Biochemist: How does an antibody grip a surface where acidic side chains and arginines lie among aromatic and aliphatic ones? Covering the nonpolar parts risks stripping water from the charges. That is the problem at this site on a DUF6309 family protein from Nocardiopsaceae.

The target sequence is: MKTIATVTPDDVLRRFRATHPVSDEVSRRTNEYAEGILDLASRQLGGTWHRVALDREDVLATVLPWHTGEGGELVLVDPEGTTVADAVDTLSSWEGRYIESNPVCWGKLAWHAAADPSPVFLSSSAVDHPYYERLERTDALTHLDGLHRMLAWALWGRLPDGPRLEAYVAGPL

The starting antibody Fv is: VH: QVQLQESGPGLVKPSETLSLTCTVSGYSPFMDVLDNWIRQPFGKGLEWMGYIDLNGKTSFNPSLKNRVTISRDTSKNQFSLKLSSVTAADTAVYYCARTGDDGYILYWGQGTTVTVSS VL: DIQMTQSPSSLSASVGDRVTITCRASQDIDNYLNWYQQKPGKAPKLLIYYSSYRYSGVPSRFSGSGSGTDYTFTISSLQPEDIATYFCQQSYEDPWTFGGGTKLEIK

Predicted starting complex, target first:
């Protein structure tokens, strides 16, 4: 991971909005929720963000919070959390079962397999919020926004050897 | 394995405030859940009253004319409904409910009957 | 507000019959249409989300289709345990709204 600059919460919010266009009421609601998480991370972790460049190892080691598939039966990430690397292994072990029971989520992954990369938003430690309250790893890079992007990039071999993926990290590095 | 359970008085007098609490047990796997209050008068359809997200942002049914407040206590895994100035028309079964990812309502409480009567 | 017009309001059919229930939205809701089953004295239960996707554990005889303003729920071969009231619900725009329900009975 290479630190490029220290940035403000307003800089992060502008970048988030530039890469998350609002096209309908559903996208408006989804974006407002994510902005709330970014704001919470700002307030809890000292108000400092870093623009960074991630490499393959940085992304694979990023902690994901609890995430279940659309059907509710396939637990991709347990409440204690897991890394992007382990989540990719879990997805691969399910083969066609994931696609069959999670067509909307799979569509998001497939879209990001080909789409231009956009920045992900992380924290340097776990944020105090119900979404993160059971995480076992609390002092690692932790997902705030960009789960489907990171999974897709890992699944389709798009993670770079050197630090080239744009990301924003709340809190001290 | 998420379970929701409503609690509160089953009888409320006209013009008073109806107050209900939903206790959530288990852990929701979805990122952007919405916690809802939905009511159903006897023999009638379902009426969405409003939701609160995990950040505390709310949306309410405008048909309830600003009588609704929904709040969250994250330390207790609870969210609550207040409905002010109740009348007999507010007699219903009240459900608390939690969404999955796209606003489909996945987890429902058992429902609690609230009767508005003098 | 988006009005959901559900029809029929009641339906009587025999075991093995194909049952069709429709919902029409007053505007395009872009497939944000969900179907619920409610048995007497119980909370509703999700069957179909996003117009056509069966929720986990829902029997394959239940299906949904449609787009835009017109949506259809189908039971391909009615079973005795399917006696319930069925509701559609749009989640495209606040306030979320439900259809009036279809009470399904066995002859």
């Amino acid at each position: 991971m290479k630190t490029i600059a220290t940035v403000t919460p307003d800089d992060v919010l502008r970048r988030f909005r530039a890469t998350h266009p609002v096209s309908d009421e559903v996208s408006r609601r989804t974006n407002e929720y994510a902005e709330g998480i970014l704001d919470l991370a700002s307030r809890q972790l000292g108000g400092t963000w870093h623009r960074v460049a991630l490499d393959r190892e940085d992304v694979l080691a990023t902690v994901l919070p609890w995430h279940t598939g659309e059907g509710g039966e396939l637990v991709l990430v347990d409440p204690e959390g897991t890394t992007v690397a382990d989540a990719v292994d879990t997805l691969s072990s399910w083969e066609g079962r994931y696609i069959e029971s999670n067509p909307v989520c799979w569509g998001k992954l497939a879209w990001h397999a080909a789409a231009d990369p956009s920045p992900v938003f992380l924290s340097s430690s776990a944020v105090d919020h119900p979404y993160y309250e059971r995480l076992e790893r609390t002092d690692a890079l932790t997902h705030l926004d960009g789960l489907h992007r990171m999974l897709a990039w890992a699944l389709w071999g798009r993670l770079p050897d050197g630090p080239r993926l744009e990301a924003y990290v709340a809190g001290p590095l | 394995q998420v379970q929701l359970q409503e609690s509160g008085p089953g009888l409320v007098k006209p013009s008073e405030t109806l107050s209900l609490t939903c206790t959530v047990s288990g852990y929701s796997p979805f990122m952007d859940v919405l916690d809802n209050w939905i009511r159903q008068p006897f023999g009638k359809g379902l009426e969405w009253m409003g939701y609160i997200d995990l950040n505390g942002k709310t949306s309410f049914n405008p048909s309830l004319k600003n009588r609704v407040t929904i709040s969250r206590d994250t330390s207790k895994n609870q969210f609550s409904l207040k409905l002010s100035s109740v009348t007999a028309a507010d007699t219903a079964v009240y459900y608390c409910a939690r969404t999955g990812d796209d606003g489909y309502i996945l987890y429902w409480g058992q429902g609690t009957t609230v009767t508005v009567s003098s | 507000d988006i009005q959901m017009t559900q029809s029929p309001s009641s339906l009587s059919a025999s075991v093995g019959d194909r049952v069709t229930i429709t919902c029409r939205a007053s505007q395009d809701i872009d497939n944000y249409l969900n179907w619920y089953q409610q048995k007497p004295g119980k909370a509703p239960k999700l069957l179909i989300y996003y117009s056509s996707y069966r929720y986990s554990g829902v029997p394959s005889r239940f299906s949904g289709s449609g787009s835009g303003t017109d949506y259809t729920f189908t039971i391909s071969s009615l079973q005795p345990e399917d006696i319930a009231t069925y509701f559609c619900q749009q989640s495209y725009e606040d306030p979320w709204t439900f259809g009036g329900g279809t009470k399904l009975e066995i002859k």

Structural biologist: The structures here are models, so every effect on binding is a prediction. Numbering runs sequentially along each chain, and each variant is compared with the incumbent, the best design so far.

Biochemist: What does heavy-chain L54→D do in CDR-H2?

Structural biologist: It is predicted to be strongly deleterious. The leucine rests against target Y33 and H129, whereas the aspartate variant has no reliable modelled pose. A carboxylate probably loses too much hydration beside those rings. Leucine stays.

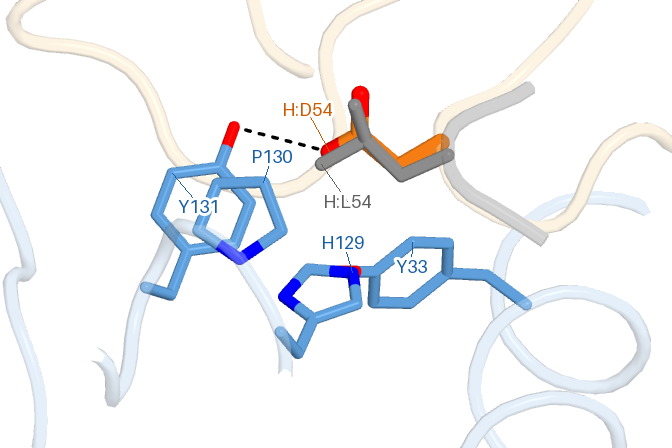
Heavy-chain L54→D near target Y33, H129, P130 and Y131, with the old side chain gray, the new one orange and target residues blue. Here and below, any dashes link polar atoms that lie close in one sampled model; the discussion ignores those that don't recur across predictions.

Biochemist: And light-chain Y53→F, in CDR-L2?

Structural biologist: That is predicted to be neutral. Either ring lies against target P103, so the hydroxyl seems to add little. The incumbent keeps tyrosine.

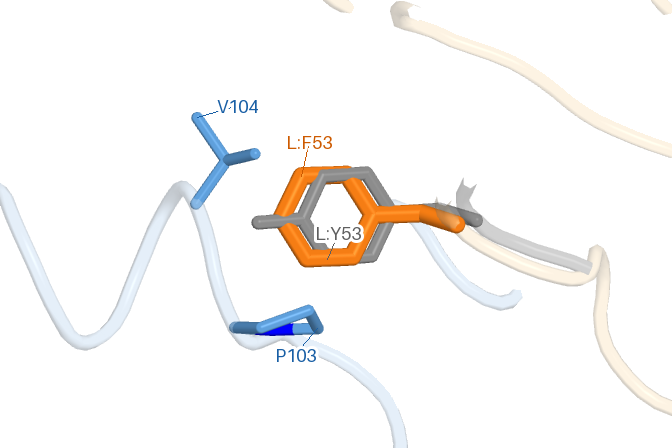
Light-chain Y53→F with target P103 and V104.

Biochemist: What about light-chain Y92→R, in CDR-L3?

Structural biologist: Predicted affinity hardly moves. Arginine preserves the tyrosine's contact with target D24 and adds a salt bridge to it, while light-chain D94 pairs with target R28. Desolvation may cancel what these ion pairs offer. The swap is left out.

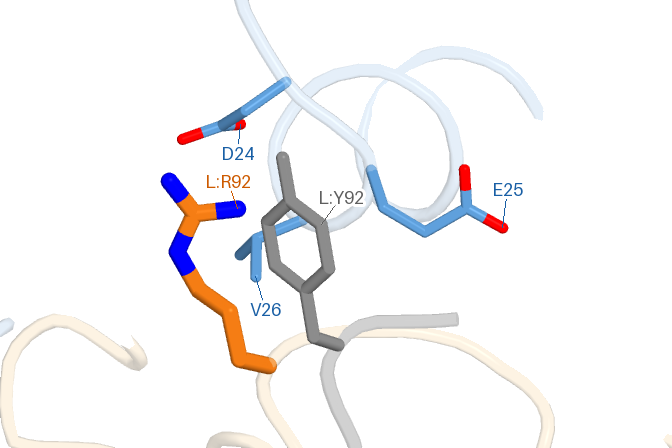
Light-chain Y92→R with target D24, E25 and V26.

Biochemist: How does heavy-chain D102→L fare in CDR-H3?

Structural biologist: It is expected to help, and this variant becomes the incumbent. Aspartate only grazes target R29 and V104, while leucine settles against target E70 and V104. Elsewhere, heavy-chain D101 gains hydrogen bonds to target R29 and T30, and light-chain S91 to R29. Removing a negative charge near E70 may matter more than the added packing.

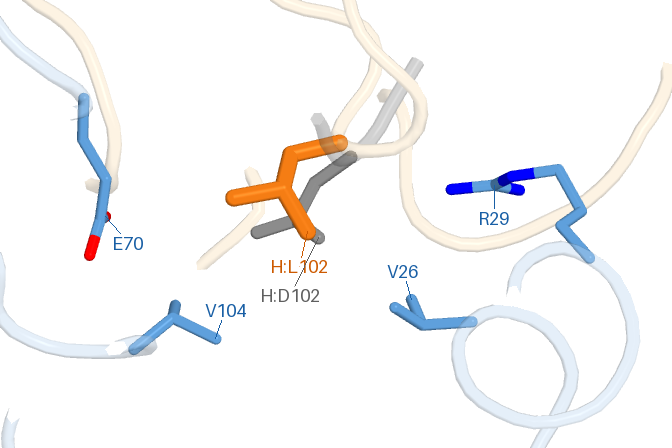
Heavy-chain D102→L with target V26, R29, E70 and V104.

Biochemist: Take heavy-chain G103→F + light-chain W96→F, in CDR-H3 and CDR-L3.

Structural biologist: Predicted affinity rises sharply, and both swaps enter the incumbent. Glycine makes no lasting contact, but the new heavy-chain ring covers target V26 and R29. The light-chain phenylalanine lies against R29, as tryptophan does. Heavy-chain D101 trades its new hydrogen bonds for contact with target E70. Filling space beside a valine and an arginine's long side chain is a plausible explanation, though neither swap can be credited alone.

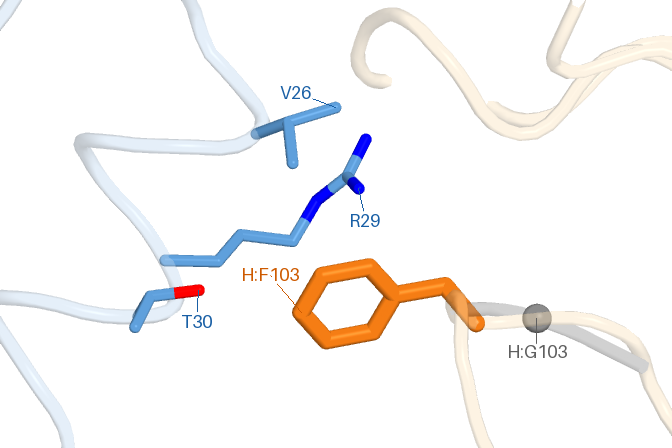
Heavy-chain G103→F with target V26, R29 and T30.

Biochemist: What comes of light-chain D94→F, in CDR-L3?

Structural biologist: It is expected to hurt. In the incumbent, this aspartate forms salt bridges with target R28 and R29 and a backbone hydrogen bond with target E25, despite their like charges. Phenylalanine merely leans on E25 and R29. Heavy-chain D32 and D53 pair with R29 instead, apparently without making up the loss. Aspartate is retained.

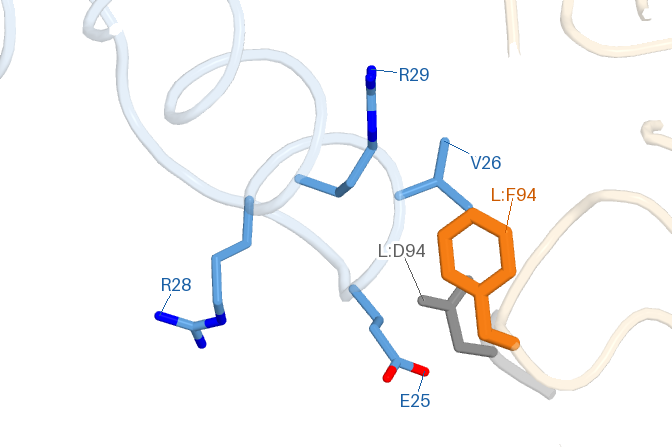
Light-chain D94→F with target E25, V26, R28 and R29.

Biochemist: And heavy-chain N55→F, in CDR-H2?

Structural biologist: This is predicted to be beneficial, and it is carried forward. Asparagine touches target Y33 and G36, hydrogen-bonding to the Y33 backbone and to target H129. Phenylalanine gives up those bonds but spreads across target Y33, G36, I37, L40 and H129. This largely nonpolar patch seems to reward coverage more than hydrogen bonding.

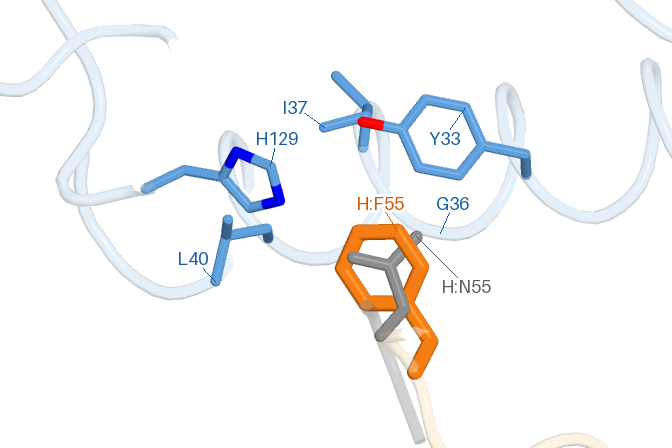
Heavy-chain N55→F with target Y33, G36, I37, L40 and H129.

Biochemist: What happens with heavy-chain L102→S?

Structural biologist: The swap is predicted to be harmless, with no gain, so leucine stays. Serine replaces packing against target E70 and V104 with a hydrogen bond to E70. Since both uncharged residues serve, the original aspartate's charge looks like the drawback.

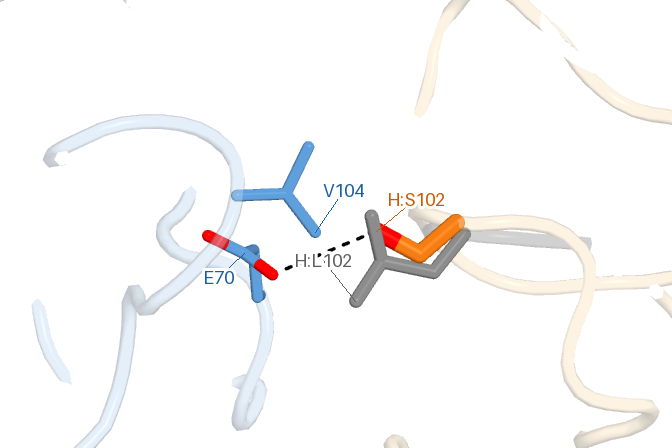
Heavy-chain L102→S with target E70 and V104.

Biochemist: How about heavy-chain F55→L?

Structural biologist: Predicted affinity falls. Leucine still meets target Y33, G36 and I37, but no longer reaches L40 or H129. Hydrophobicity alone seems insufficient without the ring's breadth, and the incumbent keeps phenylalanine.

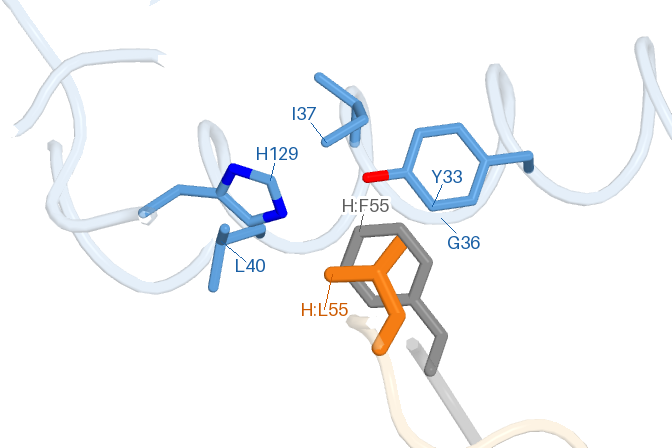
Heavy-chain F55→L with target Y33, G36, I37, L40 and H129.

Biochemist: What does heavy-chain D101→E do in CDR-H3?

Structural biologist: It is expected to make no real difference. Both acids sit against target E70, and the extra methylene finds no new partner. Aspartate remains.

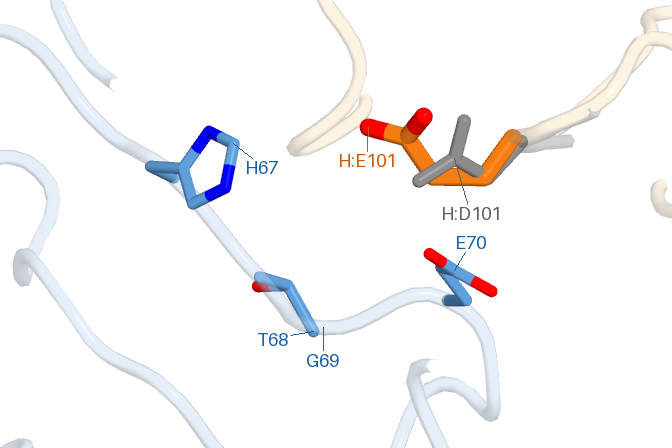
Heavy-chain D101→E with target H67, T68, G69 and E70.

Biochemist: Consider light-chain S91→R + light-chain D94→G, both in CDR-L3.

Structural biologist: Together they are predicted to be very harmful, and neither is kept. The serine's backbone hydrogen bond to target R29 disappears, as do the aspartate's salt bridges to target R28 and R29. Neither replacement holds a stable contact. Removing an acid and adding a base near these arginines probably spoils the charge match, but the swaps' separate shares are unknown.

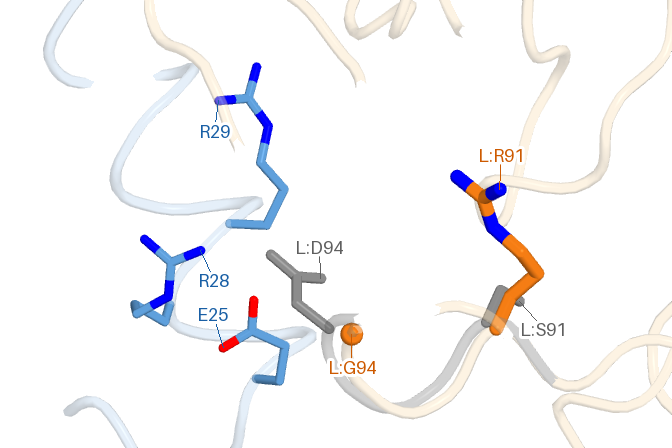
Light-chain S91→R + light-chain D94→G with target E25, R28 and R29.

Biochemist: And light-chain F96→M?

Structural biologist: Predicted affinity is about level. Methionine only brushes target R29, where phenylalanine packs against it, and light-chain Y92 loses its backbone hydrogen bond to R29. The contacts don't explain why this costs so little. Phenylalanine stays, though a ring seems optional here.

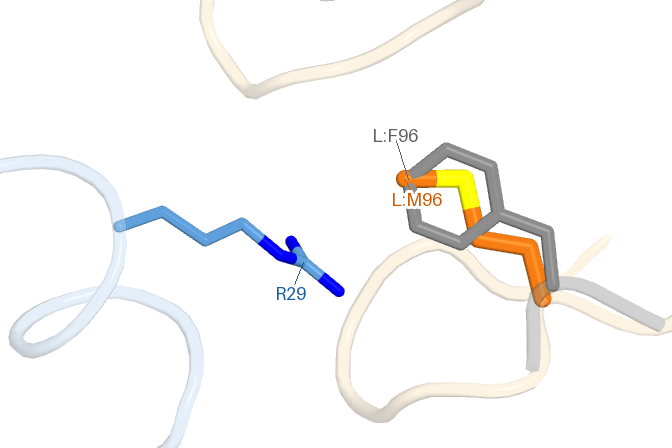
Light-chain F96→M with target R29.

Biochemist: What of heavy-chain L34→W + light-chain Y49→T, in CDR-H1 and the framework?

Structural biologist: The pair is expected to hurt badly and is dropped. In the incumbent, the leucine scarcely meets target R29, while the tyrosine lies along target E70 and G71 and hydrogen-bonds to the backbones of target G71 and S101. The variant yields no dependable pose. Tryptophan might crowd the interface, threonine might be too short to replace the tyrosine, or both.

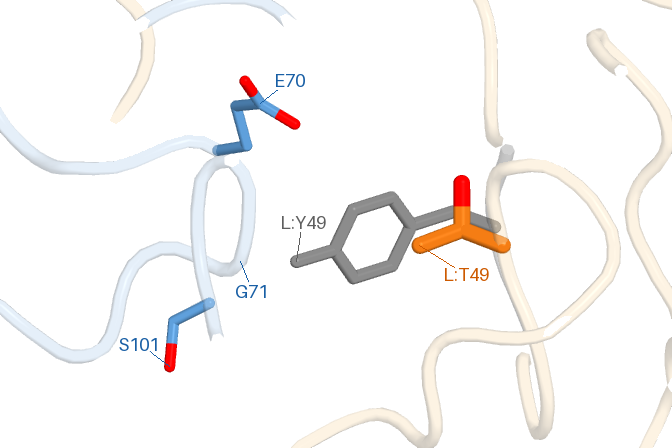
Light-chain Y49→T with target E70, G71 and S101.

Biochemist: How does light-chain E93→Y fare in CDR-L3?

Structural biologist: It is predicted to be neutral. Glutamate rests against target E25, while tyrosine only skims target E25 and R29. Any relief of charge repulsion may be offset by looser contact. The incumbent is unchanged.

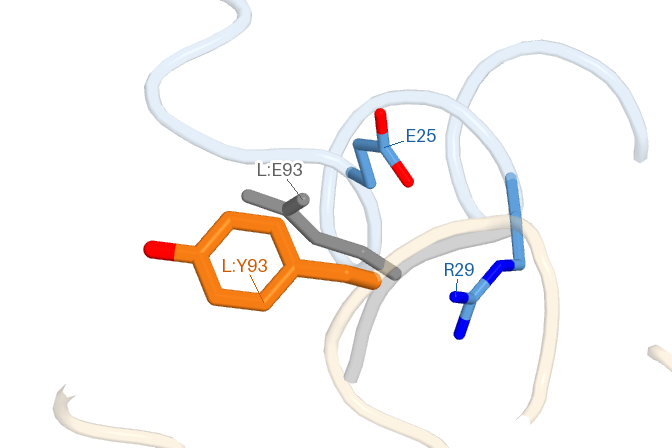
Light-chain E93→Y with target E25 and R29.

Biochemist: Which design comes out best overall?

Structural biologist: The one carrying heavy-chain N55→F + heavy-chain D102→L + heavy-chain G103→F + light-chain W96→F. Its predicted affinity is far above the starting design's, and its interface is modelled with confidence.

Its sequence is: VH: QVQLQESGPGLVKPSETLSLTCTVSGYSPFMDVLDNWIRQPFGKGLEWMGYIDLFGKTSFNPSLKNRVTISRDTSKNQFSLKLSSVTAADTAVYYCARTGDLFYILYWGQGTTVTVSS VL: DIQMTQSPSSLSASVGDRVTITCRASQDIDNYLNWYQQKPGKAPKLLIYYSSYRYSGVPSRFSGSGSGTDYTFTISSLQPEDIATYFCQQSYEDPFTFGGGTKLEIK

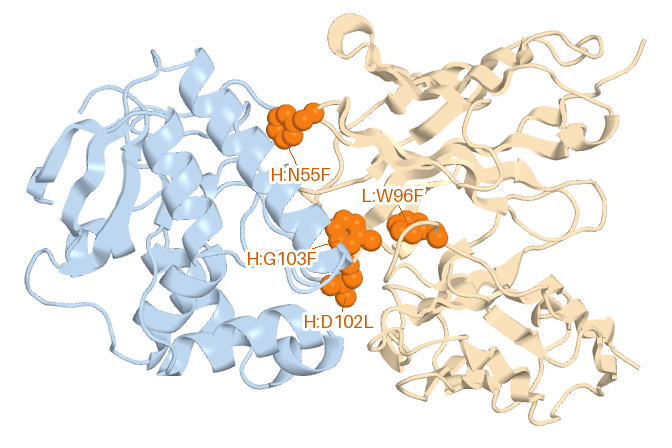
The whole final complex, with the target pale blue, the binder pale orange and side chains that differ from the start as orange spheres.

Biochemist: So what does this target want from a binder?

Structural biologist: The predictions favor nonpolar coverage combined with a well-placed acid. Heavy-chain 55 needs a broad ring over the target patch around Y33, I37 and L40. Heavy-chain 102 does best uncharged near target E70, as leucine or serine. Phenylalanine at heavy-chain 103 covers target V26 and R29, supported by phenylalanine or methionine at light-chain 96, although its benefit is seen only in combination. Light-chain 94 favors aspartate facing target R28 and R29.

The models argue against aspartate at heavy-chain 54 or 102, shrinking the ring at heavy-chain 55 to leucine, and removing the acid at light-chain 94. They also favor keeping light-chain S91, light-chain Y49 and heavy-chain L34, with the caution that each is changed only as part of a pair. Light-chain 53, 92 and 93 and heavy-chain 101 tolerate the swaps tried, and even a new salt bridge to target D24 brings no predicted gain.